# Working through substitutions in a minibinder against a DUF5085 protein

The target is a DUF5085 family protein from Eubacteriales, possibly a single domain of it, and the starting design is a 66-residue minibinder.

Target sequence: MINYMKKNNVEYFNLVRYRNWIRQEKLSTLYDELNRVINGNNAKKCGPLISCTHFLRKNGEAIELDFEIMVPIDKDIPLTLEFCMCDKFYIEKVLDIHVVTSKFSFEKEMTEINQYIRENNILPKTATYSFLEKDDNEMIDTHIIFGI

Starting binder: MTEEEKKILKRLEKKIRKLADIVMKDGGEVSFPFSDDDDDDEDKKYLIIELFNLVNEYNILFFLFN

Co-folded model of the target and the binder:
């Protein structure tokens, strides 16, 4: 299921944030570290995992990402070398693409999204963010959001 | 990670590699949203959008499978 919705804005507050160049295979380690920092400070997640790739580059055979993740949390955590607090996440005038599908059908749904973007002459004005709620290993429920 | 999940990620990795070779044929890096240097080629813009969406798709699935 794909639902396309224009929204006046998207905003979240009080987020723990990471942004750095990283290799794709290190993403699970990064997610584990984020969770450990949140839980180790007795904080709780108050919203979705927000992620974005800002740049891609080749390093030999590897592809590296300028990767950003953020999670709204219920209290501040101490600054670390990799994680900081961010007061506000905000994008005005967004296209919100809500995808609810199986892990086996997700590629097909993403192909339809790319076709929709091209056929409607949509050019995102911001990086494309994914808003992920990990609820079920068999079903994907995510929002793909960018400024328009 | 199951063998089916590994096959899904490997297929996406191939798609990403192929499209990345087209978009970044001279090496370097590519940004999203577009830089001022990308103004004239609408087809290249949509290839870049697709590439970043494929990477996002891979990252979502990688997270869910691990």
């Amino acid at each position: 299921m794909i639902n396309y919705m224009k929204k006046n804005n998207v905003e979240y507050f009080n987020l723990v944030r990471y942004r750095n160049w990283i290799r794709q295979e290190k993403l699970s380690t990064l997610y584990d570290e984020l969770n450990r920092v949140i839980n180790g400070n007795n904080a709780k997640k108050c919203g979705p995992l927000i992620s974005c790739t800002h740049f891609l580059r080749k390093n030999g055979e590897a592809i590296e990402l300028d990767f950003e993740i953020m999670v709204p949390i219920d209290k501040d955590i101490p600054l670390t070398l990799e994680f900081c607090m961010c007061d506000k996440f905000y994008i005005e005038k967004v296209l919100d693409i809500h995808v609810v599908t199986s892990k086996f059908s997700f590629e097909k749904e993403m192909t339809e999204i790319n076709q929709y973007i091209r056929e409607n002459n949509i050019l995102p004005k911001t990086a494309t963010y994914s808003f992920l709620e990990k609820d079920d290993n068999e079903m994907i429920d995510t929002h793909i959001i960018f400024g328009i | 990670m199951t063998e089916e999940e590994k096959k899904i990620l490997k297929r996406l990795e191939k798609k990403i590699r192929k499209l990345a070779d087209i978009v970044m044929k001279d090496g370097g890096e590519v940004s999203f949203p577009f830089s001022d240097d990308d103004d004239d080629d609408e087809d290249k813009k949509y290839l870049i959008i697709e590439l970043f969406n494929l990477v996002n798709e891979y990252n979502i699935l990688f997270f869910l499978f691990n």

The binder has two helices joined by a long loop. Helix 1 forms salt bridges with target Lys103 and Glu107, and the loop pairs its backbone with the target strand at His54 and Leu56. Helix 2 lies across the target's sheet and flanking helices, ending near target Leu27 and Tyr31.

All structures and binding changes here are a computational model's predictions, not experimental observations. Each candidate is built on the current lead, the best design so far, and compared with it.

## Phe32Ser + Pro33Val

In the binder's loop, Phe32 rests on target Pro124 and Ala127 and pairs backbones with His54. Binder Pro33 touches target Lys125, Thr126 and Ala127. Bottom line on this pair: improved predicted binding, so it becomes the current lead.

Ser32 keeps the pairing and adds hydrogen bonds to the backbone of target Thr53 and His54, while Val33 stays on Thr126 and Ala127. A small hydroxyl side chain plausibly suits this strand edge, though replacing the rigid proline could also help.

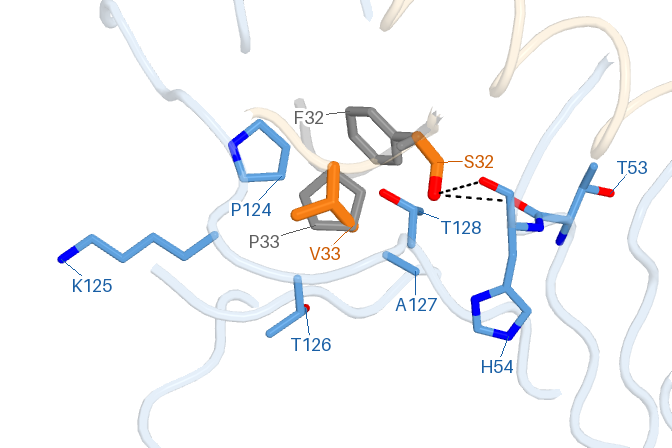
Phe32Ser + Pro33Val near target Thr53, His54 and Ala127, with old side chains gray, new ones orange and target residues blue. Here and below, any dashes link polar atoms that lie close in one sampled model; the discussion ignores those that don't recur across predictions.

## Glu5Gln + Ile8Leu

On helix 1, Glu5 forms a salt bridge with target Lys103, and Ile8 touches target Phe104. This variant is predicted to perform on par with the current lead, which stays.

Leu8 covers the same ring, but neutral Gln5 gives up the bridge and only grazes target Phe104. That charge pair appears dispensable.

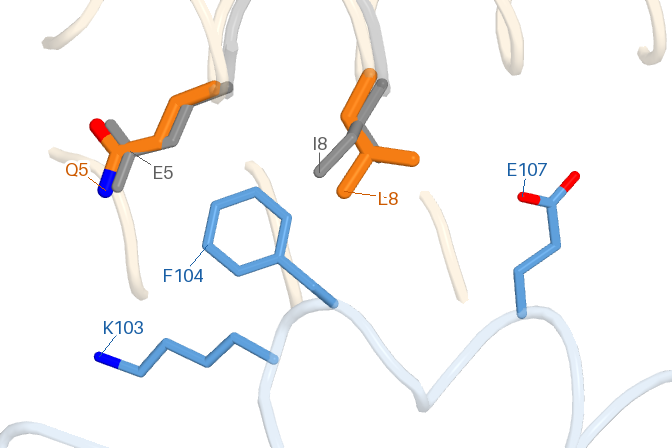
Glu5Gln + Ile8Leu beside target Lys103 and Phe104.

## Arg17Leu + Phe63Arg

Arg17, on helix 1, contacts target Glu61 and Ile63 and sits near the like-charged Lys58. Phe63, late in helix 2, lies against target Tyr31 and Leu49. Honestly, this mutant looks like a wash in the model, and neither substitution is kept.

Leu17 retains only target Ile63. Arg63 touches target Tyr31 and Leu132 and forms a salt bridge with Asp135, so this greasy site seems to accommodate a charge that can reach a partner.

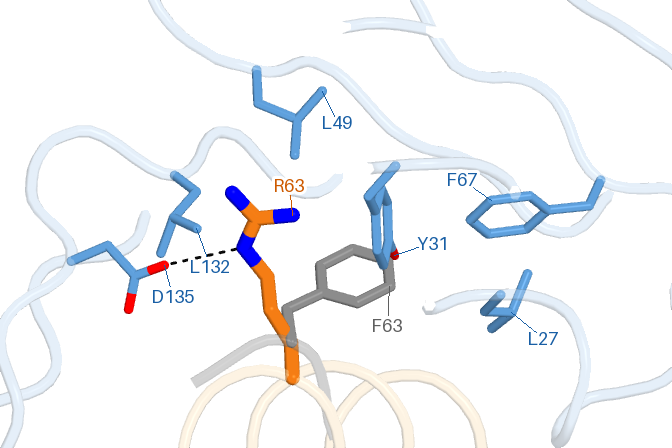
Phe63Arg among target Tyr31, Leu49, Leu132 and Asp135.

## Asp43Glu + Glu57Met

Both sit on helix 2. Asp43 pairs with target Arg118, while Glu57 touches target Phe106, Met110 and the like-charged Glu107. The model suggests this pair leaves affinity where it was, so the lead stands.

Glu43 preserves the salt bridge. Met57 covers the same residues without the charge clash but loses a hydrogen bond to target Glu107's backbone, and those effects may cancel.

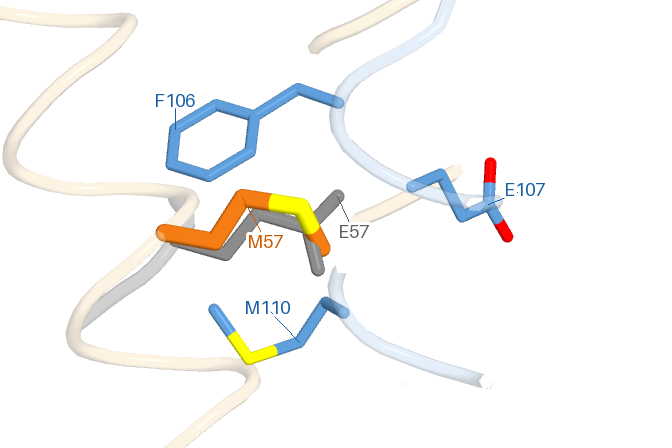
Glu57Met against target Phe106, Glu107 and Met110.

## Met24Leu + Tyr46Arg

Loop residue Met24 lies along target Leu56, Arg57 and Lys58. Tyr46, on helix 2, touches target Ile117, Arg118 and Asn121 and hydrogen-bonds to Ile122's backbone. Bottom line: predicted binding is unaffected, and the pair is set aside.

Leu24 lets go of target Leu56. Arg46 keeps target Asn121 and the backbone bond but leaves Ile117 and Arg118, suggesting that the tyrosine ring contributes little.

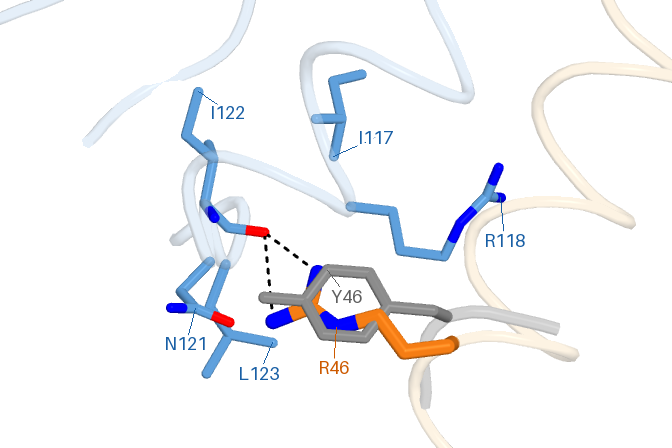
Tyr46Arg near target Ile117, Arg118, Asn121 and Ile122.

## Leu51Ile + Asn66Tyr

Leu51, midway along helix 2, sits on target Leu56, and the binder's terminal Asn66 just brushes target Ser28. Against the target, this variant is expected to match the current lead, and it is not adopted.

Ile51 keeps the hydrophobic contact. Tyr66 spreads over target Ser28, Tyr31 and Asp32, hydrogen-bonding to the aspartate. Contacts made by a potentially mobile chain end may be worth little.

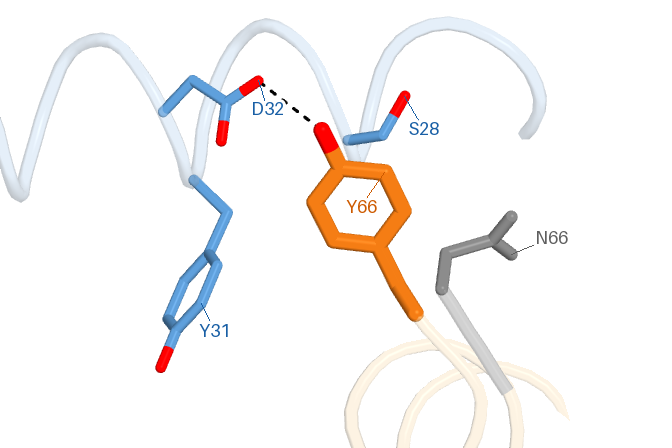
Asn66Tyr beside target Ser28, Tyr31 and Asp32.

## Arg17Leu + Asn56Ser

Binder Arg17 contacts target Glu61 and Ile63, while Asn56, on helix 2, only skims target Ser51, Ser130 and Ile144. Honestly, the prediction makes this one look like a wash, so nothing carries forward.

Leu17 again keeps just target Ile63, and Ser56 hydrogen-bonds to target Ser130. A small polar residue seems comfortable over this part of the sheet.

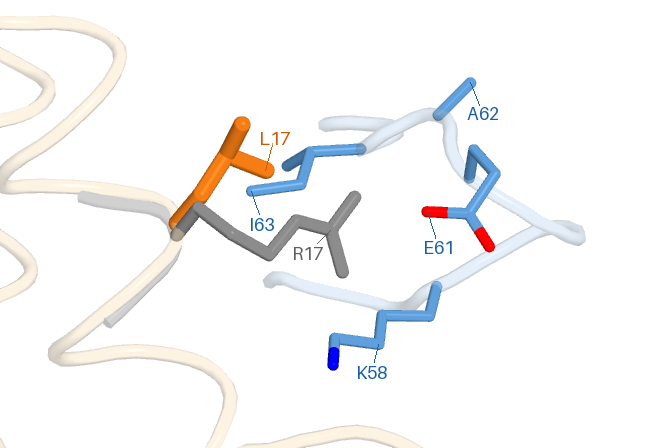
Arg17Leu near target Lys58, Glu61 and Ile63.

## Asn59Ala + Phe62Val

Toward the end of helix 2, Asn59 hydrogen-bonds to target Gln24 and touches Leu27, and Phe62 leans on target Leu27 and Ser28. The model suggests this pair leaves affinity higher than before. It becomes the current lead, retaining Ser32 and Val33.

Ala59 now touches target Phe67, and Val62 keeps its predecessor's partners. Binder Tyr58 gains target Leu27, binder Phe63 gains target Ile69, and binder Asn66 hydrogen-bonds to target Ser28. Smaller nonpolar side chains probably let the helix settle more snugly, although neither substitution is tested alone.

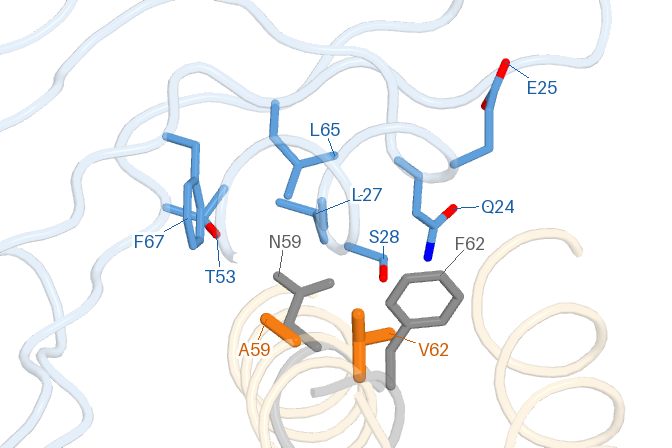
Asn59Ala + Phe62Val near target Gln24, Leu27, Ser28 and Phe67.

## Gly28Tyr + Leu64Ile

Gly28, in the loop, makes only glancing contact with target Leu56, Arg57 and Lys58. Leu64, on helix 2, touches target Asn137 and Ile140. Bottom line: no change in computed binding, and the lead stays.

Tyr28 pairs with target Lys58 through its backbone, which needs no aromatic ring. Ile64 moves to target Lys103, Leu132 and Asp135, apparently trading one patch for a comparable one.

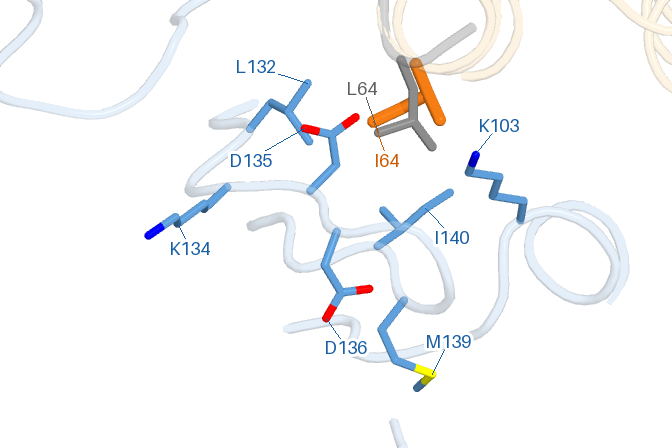
Leu64Ile among target Lys103, Leu132, Asp135 and Ile140.

## Tyr46Asp + Leu64Ile

Binder Tyr46 covers target Ile117, Arg118 and Leu123 and bonds to Ile122's backbone, while binder Leu64 touches target Asn137 and Ile140. The variant is predicted to perform level with the current lead and is not kept.

Asp46 touches only target Arg118, and Ile64 sits on target Leu132 and Ile140. The salt bridge from binder Asp43 disappears too, so this end of helix 2 looks forgiving.

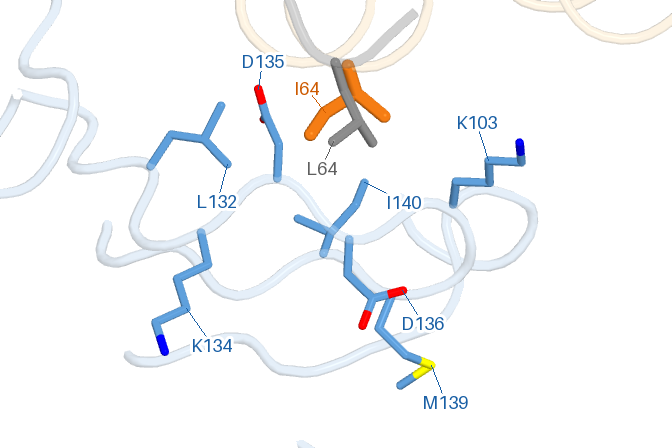
Leu64Ile near target Leu132, Met139 and Ile140.

## Leu51Lys + Asn56Gly

Binder Leu51 rests on target Leu56. In the current lead, binder Asn56 hydrogen-bonds to target Thr53 and the backbone of Thr128. Honestly, this mutant looks like a big step backward in predicted binding, and it is dropped.

Neither new residue holds a steady target contact. The binder shifts, and its Val30 loses backbone pairing with target Leu56. Lysine puts a charge at a hydrophobic contact, while glycine removes a polar side chain and tends to destabilize helices. Either or both could be responsible.

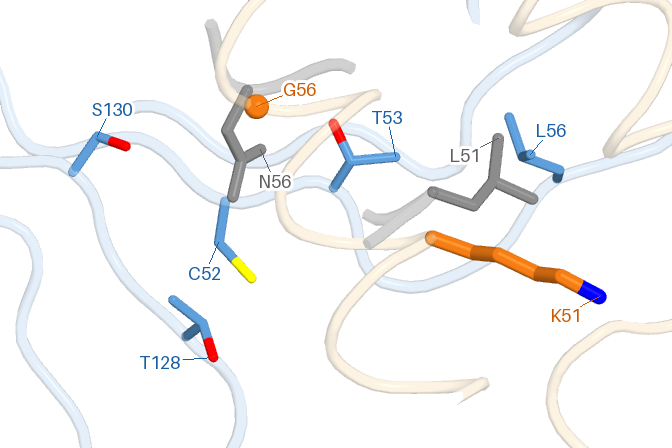
Leu51Lys + Asn56Gly near target Thr53, Leu56 and Thr128.

## Val55Thr + Phe63Tyr

Val55, on helix 2, touches target Thr53, Leu56 and Leu65. Binder Phe63 nestles among target Leu27, Tyr31, Leu49, Phe67 and Ile69. The model suggests affinity stays where it was, and the lead is unchanged.

Thr55, similar in shape to valine, keeps target Thr53 and Leu65. Tyr63 holds target Tyr31 and Leu49, reaches Leu132 and Asp135, and hydrogen-bonds to the target's Lys45. That may offset the hydrophobic contacts it gives up.

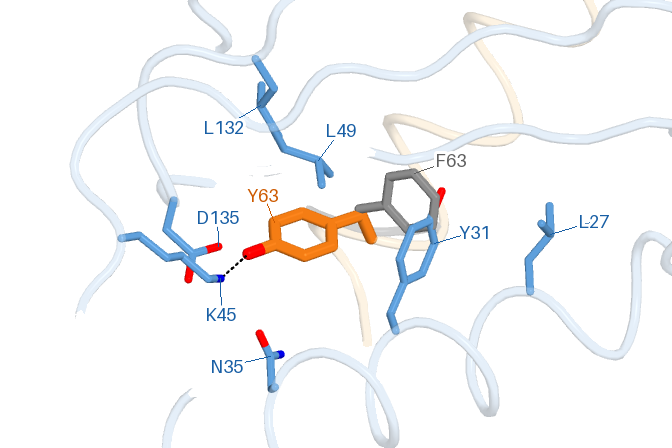
Phe63Tyr among target Tyr31, Lys45, Leu49 and Asp135.

## Phe63Leu + Phe65Tyr

Binder Phe63 occupies that same hydrophobic cluster, and Phe65, at the tip of helix 2, touches target Lys103. Bottom line on these substitutions: predicted binding is unaffected, so neither stays.

Leu63 contacts target Tyr31, Leu49 and Leu132, and Tyr65 adds a hydrogen bond to target Lys103's backbone. Position 63 apparently does not need a ring, since every residue tried there reaches target Tyr31.

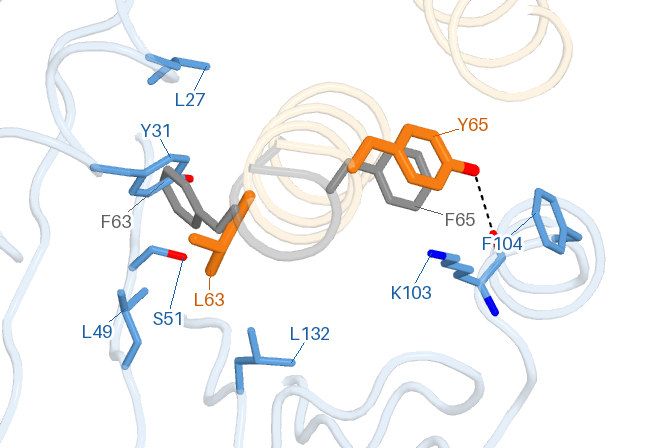
Phe63Leu + Phe65Tyr near target Tyr31, Leu49, Lys103 and Leu132.

## Lys15Arg + Tyr46Val

Lys15, on helix 1, forms a salt bridge with target Glu107, and binder Tyr46 sits in the target patch from Ile117 to Leu123. In the model, this variant performs on par with the current lead, which remains.

Arg15 preserves the bridge, while Val46 touches only target Arg118. Binder Glu50 replaces Asp43 as that arginine's charge partner, which may help this region absorb the change.

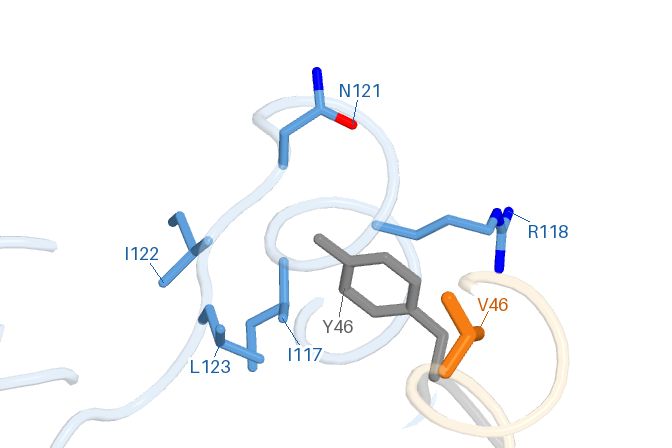
Tyr46Val near target Ile117, Arg118 and Leu123.

## Arg11Lys + Glu29Arg

Arg11, on helix 1, also pairs with target Glu107. Loop residue Glu29 lies against target Trp21, Phe55 and Arg57. Honestly, the computed result looks like a wash, and the pair is not retained.

Both replacements keep the same partners. Tolerating a charge reversal beside target Arg57 suggests that position 29 contributes mainly through its long side chain's packing.

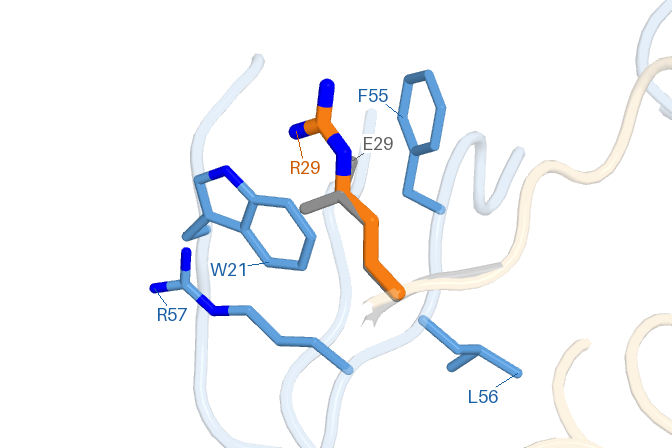
Glu29Arg against target Trp21, Phe55 and Arg57.

## Asp38Glu + Glu57Met

Asp38, in the loop, has no persistent target contact. Binder Glu57 touches target Phe106 and Met110 and bonds to Glu107's backbone. The model leaves affinity about where it was, so the lead holds.

Glu38 also stays clear of the target, and Met57 again exchanges the hydrogen bond for purely nonpolar packing. Either long side chain seems adequate here.

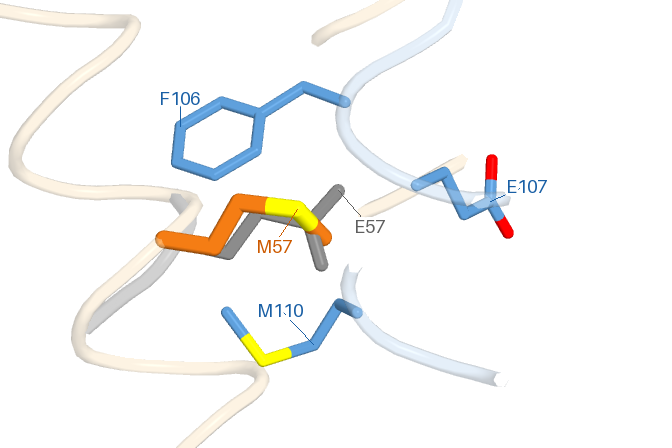
Glu57Met beside target Phe106, Glu107 and Met110.

## Lys15Asn + Asn56Ser

Binder Lys15 pairs with target Glu107, and binder Asn56 bonds to target Thr53 and Thr128. Bottom line: binding is expected to be unaffected, and both substitutions are left behind.

Asn15 hardly reaches target Glu107, though binder Arg11 may cover for it. Ser56 again finds target Ser130, suggesting that this position can switch hydrogen-bond partners.

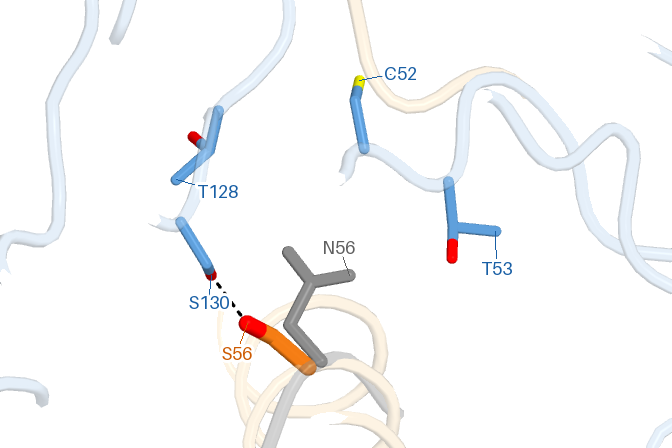
Asn56Ser near target Thr53, Thr128 and Ser130.

## Glu4Tyr + Ser32His

Glu4, early in helix 1, touches target Phe104, and binder Ser32 hydrogen-bonds to the backbone of target His54. Against the target, this variant is predicted to perform worse than the current lead, so it is dropped.

Tyr4 still touches target Phe104, but binder Ile8 loses that contact. His32 leaves target His54 for Ala127 and Thr128, hydrogen-bonding to the threonine. Bulk at position 32 may disturb the strand pairing, consistent with the earlier gain when phenylalanine was replaced, but Tyr4 could share the blame.

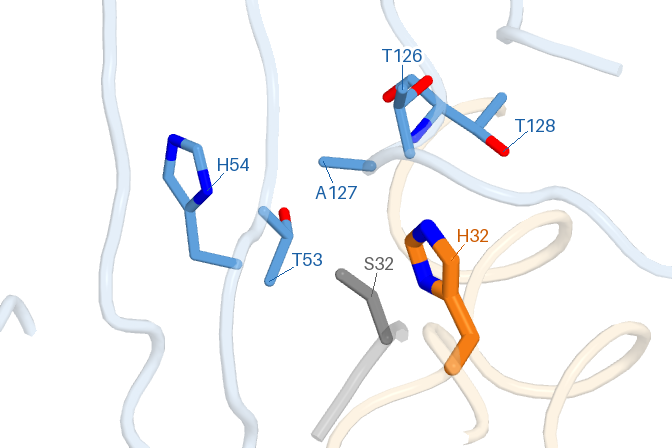
Ser32His among target His54, Ala127 and Thr128.

## Ser31Thr + Phe52Ile

Loop residue Ser31 touches target Phe55, while Phe52, on helix 2, spans the target strand from Thr53 to Leu56. Honestly, this mutant looks like a wash by prediction, and the lead stays.

Ile52 only grazes the strand, and binder Ser32 loses its bonds to target His54. Thr31 picks up a hydrogen bond to that same backbone, which may compensate. The contacts do not explain why losing the ring costs so little.

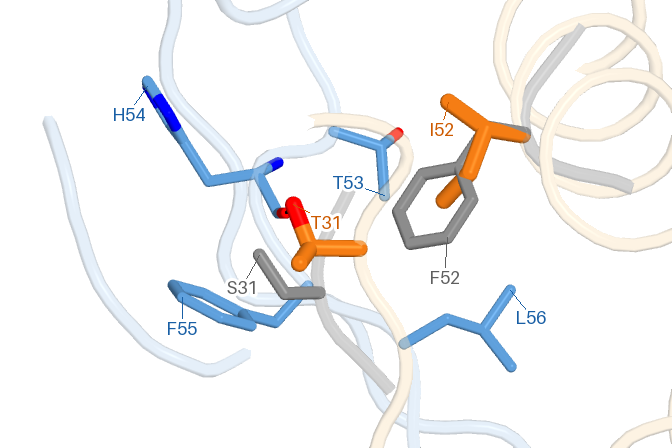
Ser31Thr + Phe52Ile along target Thr53, His54, Phe55 and Leu56.

## The resulting design

The best design carries Phe32Ser + Pro33Val + Asn59Ala + Phe62Val. It is predicted to bind far better than the start, with a confidently modelled interface.

Final binder: MTEEEKKILKRLEKKIRKLADIVMKDGGEVSSVFSDDDDDDEDKKYLIIELFNLVNEYAILVFLFN

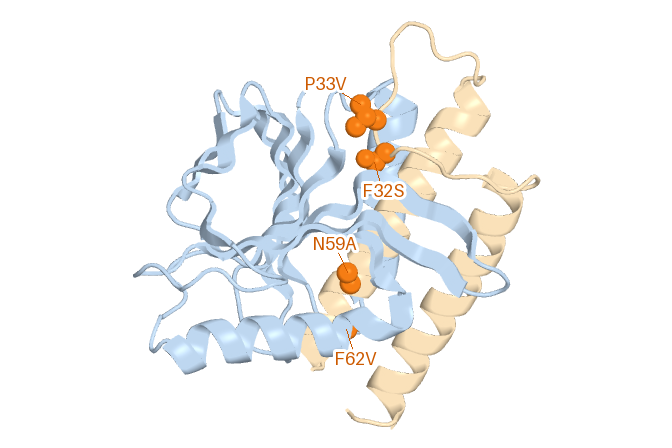
The whole final complex, with the target pale blue, the binder pale orange and side chains that differ from the start as orange spheres.

## What this target wants from a binder

The predictions favor a loop that hydrogen-bonds along the target strand at His54 and Leu56, with a small polar residue at binder position 32 and valine beside it. They also favor compact nonpolar residues at binder positions 59 and 62, facing target Phe67, Leu27 and Ser28. Both preferences come from paired substitutions, so individual contributions remain unresolved.

In the middle of helix 2, the model supports leucine or isoleucine at binder position 51, against target Leu56, and asparagine or serine at binder position 56. Binder position 63 accepts varied sizeable side chains against target Tyr31. Positions 17, 29, 46 and 57 are also permissive, and extra contacts at the binder's C-terminus bring no predicted gain.

The combinations to avoid, by these predictions, are histidine at binder position 32 with tyrosine at 4 and, above all, lysine at 51 with glycine at 56. Both cost the loop some of its backbone pairing with the target strand.